# A nanobody against a reverse transcriptase-like protein

The binder covers a patch where helices and their neighbouring loops meet a strand, offering hydrophobic side chains alongside exposed backbone. The target is a reverse transcriptase-like protein from Tissierellia, possibly a single domain of it.

Target: MIKAYLTWISTPYEGEDMEIRYRIFKDEELIVKESIFEEYTKPALCGLVSMSKLLKELEKHIKDEIVVVINDGALFEMLNGTSRTKKEEVQYLGHKVRKAIDKFYNIRIENISGNHLEIQEWSNILKP

Starting nanobody: DVQLQESGGGLVQAGGSLRLSCAASGSLSSNYPRGWWRQAPGKEREFVARISGSGSIILADSVKGRFTISIDSAENTLALQMNRLKPEDTAVYYCFASLFGSYWGQGTQVTVSS

The two are predicted to dock like this:
């Protein structure tokens, strides 16, 4: 089983980079530890851009059972189709990310918001 | 709370057909991908087929051309049509719904006699 942990660190200031951070485990063994710096990304897009980058790395495991762990309700709603956003750019990128997810044999997205013990573990895994 | 219940398993001769169904009790969003896994005695669980909320279908190579997966949107039930069955298809078949949660049925036995 593949288990991936994803976060991003964004800024409200144009011209500053966003950091995308992910950790990928195979059968509880860390196999990927990565930090990617992207050019400024509008706050509303950061989650989708970050998920897109992680999904590209996960393509080498496309037939595996995959769990992706996030701590962000807005991204989770964009992915499960319950977001009420009217921003066309968000809708378009959300559609593209959902279609990328459809390529995977068995992928699950877990949002751990509201579970303090899981959030603590998630934060420890995603330290620099 | 969601519970999945399989039906339609049984004994069939090689070359025959079976249709499995999976009903959900409780509230399950139509955007959840749904599918089938199987487990033969002494073997690890094996992917069979999945249909996504958008209708995108994946079939395992071992069943392509023989198995068809579908959703009855009116009844919100998942089906697996299994044709040209082989003894190697003998297994317990599990319905699952995933992506935004993880739900599994208790399984239905399919036995293909030679």
């Amino acid at each position: 089983m593949i288990k991936a942990y994803l976060t991003w660190i964004s800024t409200p200031y144009e011209g500053e980079d966003m950091e995308i951070r992910y950790r990928i485990f195979k059968d509880e063994e860390l196999i990927v530890k990565e930090s990617i710096f992207e050019e400024y990304t509008k706050p509303a897009l950061c989650g989708l851009v970050s998920m897109s980058k992680l999904l590209k790395e996960l393509e080498k495991h496309i037939k595996d059972e995959i769990v992706v762990v996030i701590n962000d309700g807005a991204l989770f709603e964009m992915l499960n189709g319950t977001s009420r956003t009217k921003k066309e750019e968000v809708q378009y990128l959300g559609h593209k990310v959902r279609k990328a997810i459809d390529k995977f044999y068995n992928i699950r997205i877990e949002n751990i918001s509201g579970n303090h013990l899981e959030i603590q573990e998630w934060s420890n895994i995603l330290k620099p | 709370d969601v519970q999945l219940q399989e039906s339609g398993g049984g004994l069939v001769q090689a070359g025959g057909s079976l249709r499995l169904s999976c009903a959900a009790s409780g509230s399950l969003s139509s955007n959840y991908p749904r599918g089938w896994w199987r487990q033969a005695p002494g073997k690890e669980r094996e992917f069979v087929a999945r249909i996504s909320g958008s209708g995108s279908i994946i079939l395992a190579d071992s069943v392509k051309g023989r198995f068809t997966i579908s959703i009855d949107s009116a009844e919100n039930t998942l089906a697996l049509q299994m044709n040209r069955l082989k003894p190697e298809d003998t297994a317990v078949y599990y319905c699952f719904a995933s992506l935004f949660g993880s739900y599994w049925g208790q399984g239905t036995q399919v036995t293909v006699s030679s």

All structures and outcomes here are computed, with no affinity measured. Numbering is sequential along each chain, not by antibody convention.

Initially, the binder's CDR1 touches target N80, CDR2 hydrogen-bonds around target D102, and CDR3 lies against hydrophobic residues. The binder's framework rests on target Y105 and N106. Each variant is compared with the working design, the best so far.

## R50K/L99W

Does R50K/L99W weaken or strengthen the grip? It is predicted to weaken it. Binder R50 originally hydrogen-bonds to the backbone of target D102 and F104, while L99 packs against target I101 and I107. The variant has no reliable pose. Lysine may bridge less well, or tryptophan may be too bulky.

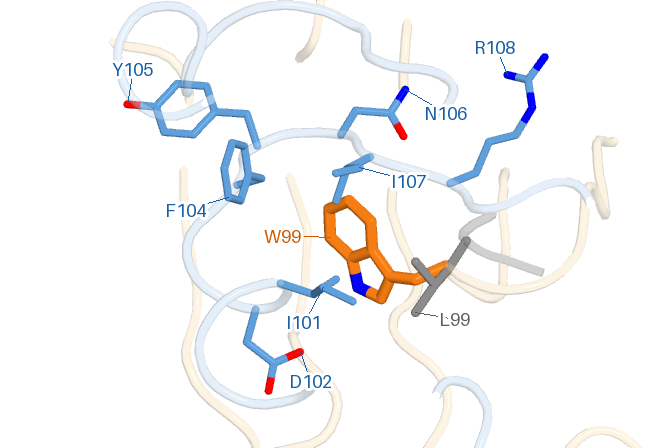
L99W near target I101 and I107, with the old side chain gray, the new one orange and target residues blue. Throughout, dashed lines are the polar contacts of just the one model drawn; the text goes by what most predictions agree on, which may be fewer bonds.

## R50Y/F100M

How does R50Y/F100M compare with the working design? It probably underperforms. The mutations remove binder R50's guanidinium group and the F100 ring that lies against target F76, L79, N80 and I109. With placement uncertain, either loss could matter.

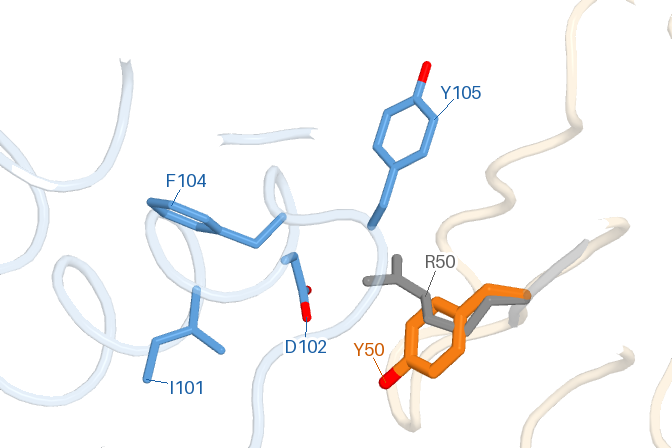
R50Y laid onto the earlier pose, near target D102 and F104.

## S56G/S98R

What is the effect of S56G/S98R on binding? Negative, by prediction. Binder S56 only grazes target D102, and binder S98 target R108. No dependable pose emerges, and such faint contacts explain little, though the new arginine might repel R108.

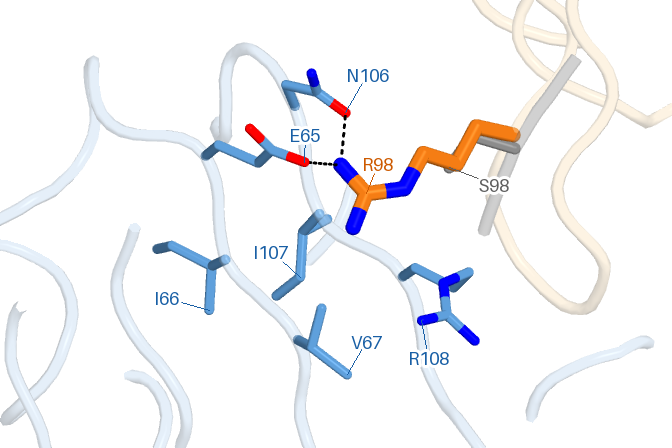
S98R near target N106, I107 and R108.

## I58R

Is I58R harmful or helpful? Harmful, the prediction suggests. Binder I58, in CDR2, packs against target Y105, and the variant cannot be placed confidently. A compact hydrophobic group probably suits that ring better than a long, charged one.

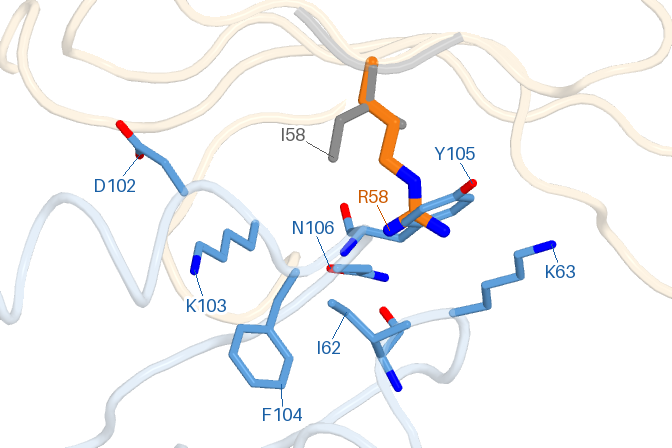
I58R laid onto the earlier pose, near target Y105.

## R50L/S102G

Does R50L/S102G make a better or a worse binder? A worse one, as modelled. Leucine cannot reproduce R50's hydrogen bonds to the target backbone, whereas binder S102 merely brushes target R108. That makes R50L the likelier cause, though the pose is unresolved.

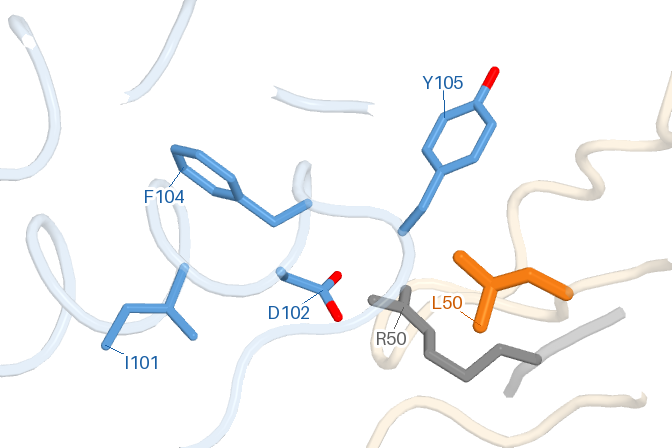
R50L near target D102 and F104.

## R50L/F100Y

Is the R50L/F100Y version a better binder than the working design? No, it is predicted to be poorer. Binder R50's bonds go again, and tyrosine adds a hydroxyl to a ring in largely hydrophobic surroundings. No convincing pose separates these effects, so the starting sequence remains the working design.

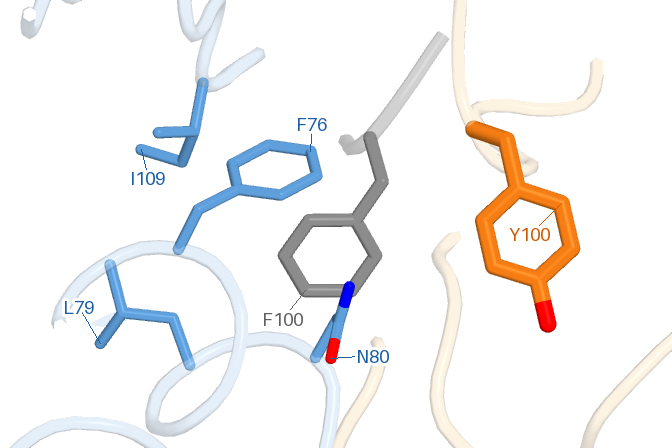
F100Y laid onto the earlier pose, near target F76, L79, N80 and I109.

## P33N

Does P33N loosen or tighten the hold? It tightens it greatly in the prediction, and is carried forward. Binder P33, in CDR1, has no steady contact, and asparagine only grazes target I107. Contacts do not explain the gain; perhaps removing proline lets the loop settle differently.

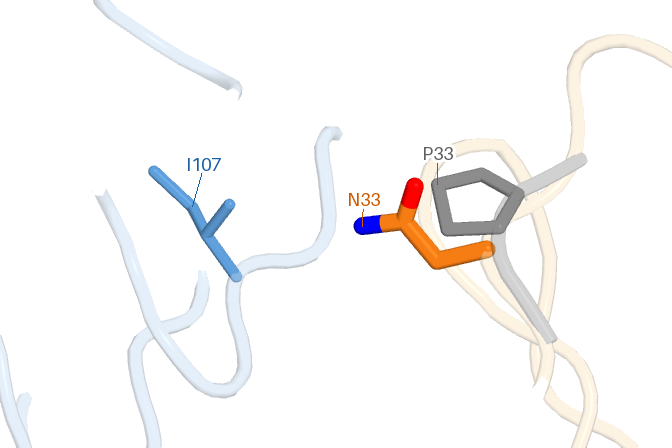
P33N near target I107.

## N31R/Y32E

How does N31R/Y32E measure up? It is predicted to outperform the working design by far, and both mutations stay. Binder N31 hydrogen-bonds to the backbone of target N80; arginine instead lies along N80 and G81, despite the like charge of target R98 nearby. Neither residue at binder position 32 makes steady contact. The broader packing may help, but credit belongs to the pair.

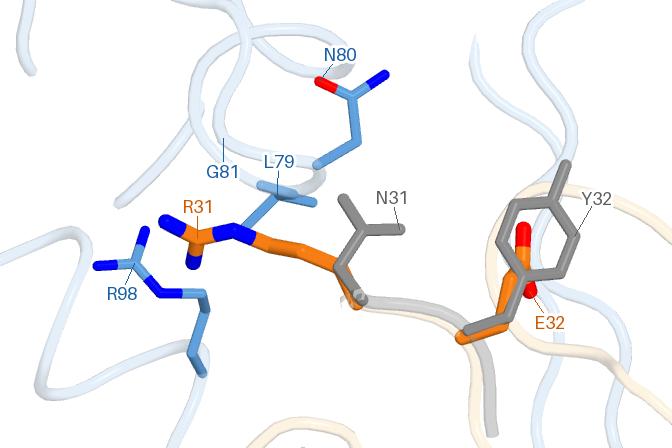
N31R/Y32E near target L79, N80, G81 and R98.

## S52R/L99T

What does S52R/L99T do to binding? The computed effect is strongly negative. Binder S52 loses the hydroxyl that bonds to target D102, and threonine offers less hydrophobic surface than L99 to target I101 and I107. The pose becomes uncertain. Arginine complements D102 in charge but may simply not fit.

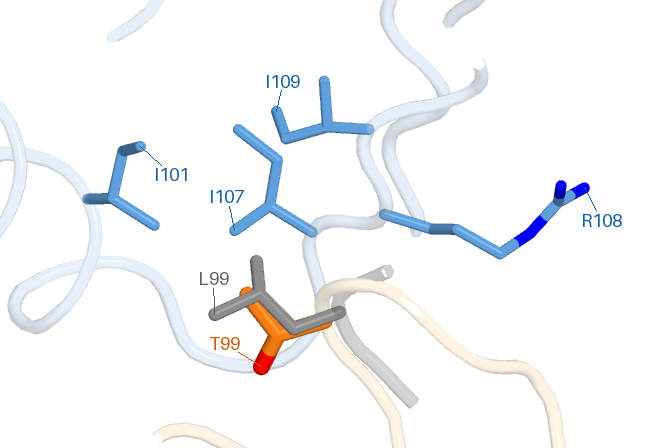
L99T near target I101, I107 and I109.

## S29N/I57T

Does S29N/I57T hurt or help? It helps, according to the prediction, and the pair joins the working design. Binder S29 has no steady contact, but asparagine hydrogen-bonds to the backbone of target N80. Binder position 57 makes no steady contact before or after.

Elsewhere, binder R31 gains bonds to the backbone of target M78 and L79, L99 takes over packing on target I109 from F100, and binder S102 leaves target R108. A better anchored CDR1 plausibly accounts for the gain.

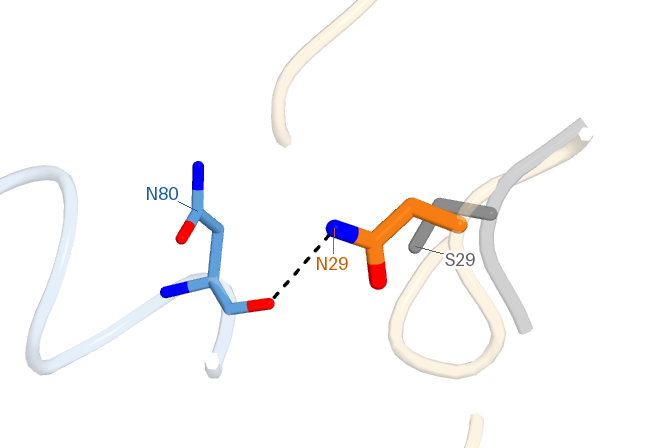
S29N near target N80.

## N29D

Does N29D leave us with a better or a worse binder? A worse one, computationally. Aspartate loses the bond to target N80, and binder R31 shifts from the backbone of target M78 and L79 to that of N80. Aspartate resembles asparagine in shape but lacks its amide donor, which suggests that hydrogen-bond donation matters here.

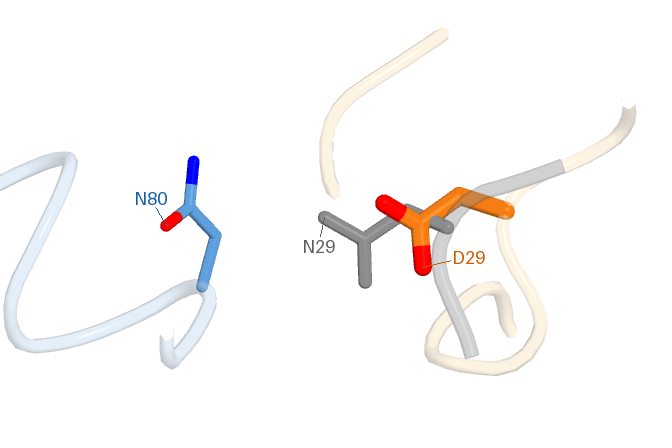
N29D near target N80.

## L99M

Does the L99M version beat the working design? No, it is expected to bind less well. Methionine keeps the backbone-to-backbone bond with target I109 and the packing on I101, but stops packing on I107 and I109. Although binder F100 regains I109, leucine's branched shape seems to fill this site better.

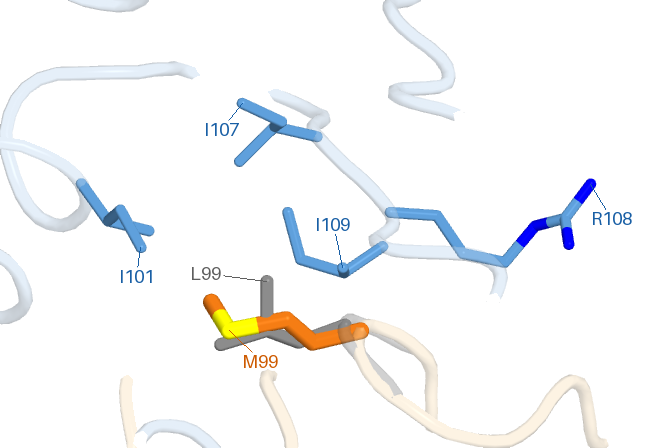
L99M near target I101, I107 and I109.

## S52P/S54R

Does S52P/S54R weaken or strengthen the grip? It weakens it sharply, as computed. Both binder serines hydrogen-bond to target D102, and their replacements hardly reach it. Binder R31 also loses its backbone bonds, and L99 yields target I109 to F100. Well-placed hydroxyls appear to be worth more than an opposite charge, though proline may also distort CDR2.

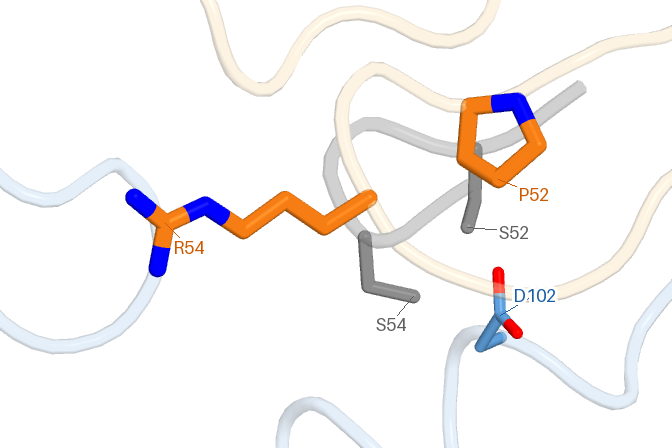
S52P/S54R near target D102.

## R31N/F100V

How does R31N/F100V fare against the working design? It is predicted to fall far short. Binder N31 bonds to and packs on target N80, giving up arginine's reach to M78, L79, G81 and R98. Valine keeps target F76 and N80 but misses L79. Binder L99 also loses packing on target I101 and I109. A new bond from binder S98 to target N106 apparently cannot offset the two smaller side chains.

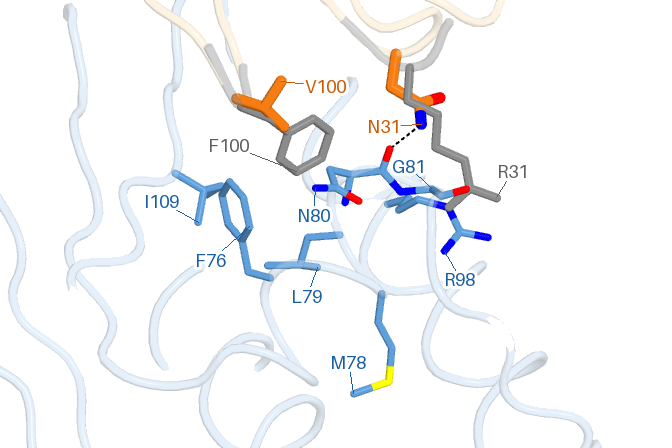
R31N/F100V near target F76, M78, L79, N80 and R98.

## N29F/R31P

What is the effect of N29F/R31P? Negative, as modelled. Binder F29 packs on target N80 and T82, and P31 on N80, G81 and R98, but the hydrogen bonds these positions made to the target backbone are gone. Packing seems an inadequate substitute, even with the like-charge pairing removed.

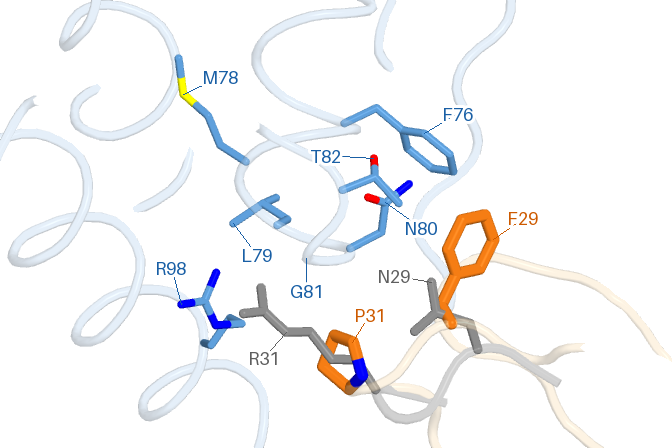
N29F/R31P near target M78, L79, N80, T82 and R98.

## What this target wants from a binder

The best design carries S29N/N31R/Y32E/P33N/I57T and is predicted to bind far better than the start, with a confidently modelled interface.

Its sequence: DVQLQESGGGLVQAGGSLRLSCAASGSLNSRENRGWWRQAPGKEREFVARISGSGSTILADSVKGRFTISIDSAENTLALQMNRLKPEDTAVYYCFASLFGSYWGQGTQVTVSS

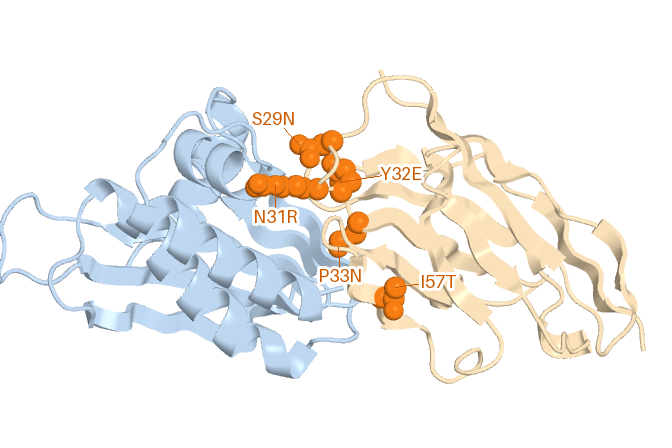
The whole complex, with the target pale blue, the binder pale orange and side chains that differ from the start as orange spheres.

In CDR1, the predictions favor donors for the exposed backbone of target M78, L79 and N80: asparagine at binder position 29 and the long arginine at 31. They also prefer asparagine to proline at 33. Binder E32 and T57 come along in paired mutations, so their own value is unknown.

In CDR2, they favor R50 for the backbone of target D102 and F104, small hydroxyls at 52 and 54 for D102, and hydrophobic I58 against Y105. In CDR3, they favor branched L99 against target I101, I107 and I109, with its backbone bonded to I109, and aromatic F100 against F76, L79 and N80. The evidence for binder positions 50, 52, 54 and 100 comes only from paired mutations.

The binder's framework adds W37 on target N106, F47 on Y105 and a salt bridge from D61 to K63, none tested by mutation.

The predictions discourage aspartate at binder position 29, arginine at 58 and methionine at 99. More tentatively, they argue against shrinking the CDR3 side chains or trading well-placed hydrogen bonds for bulk or charge.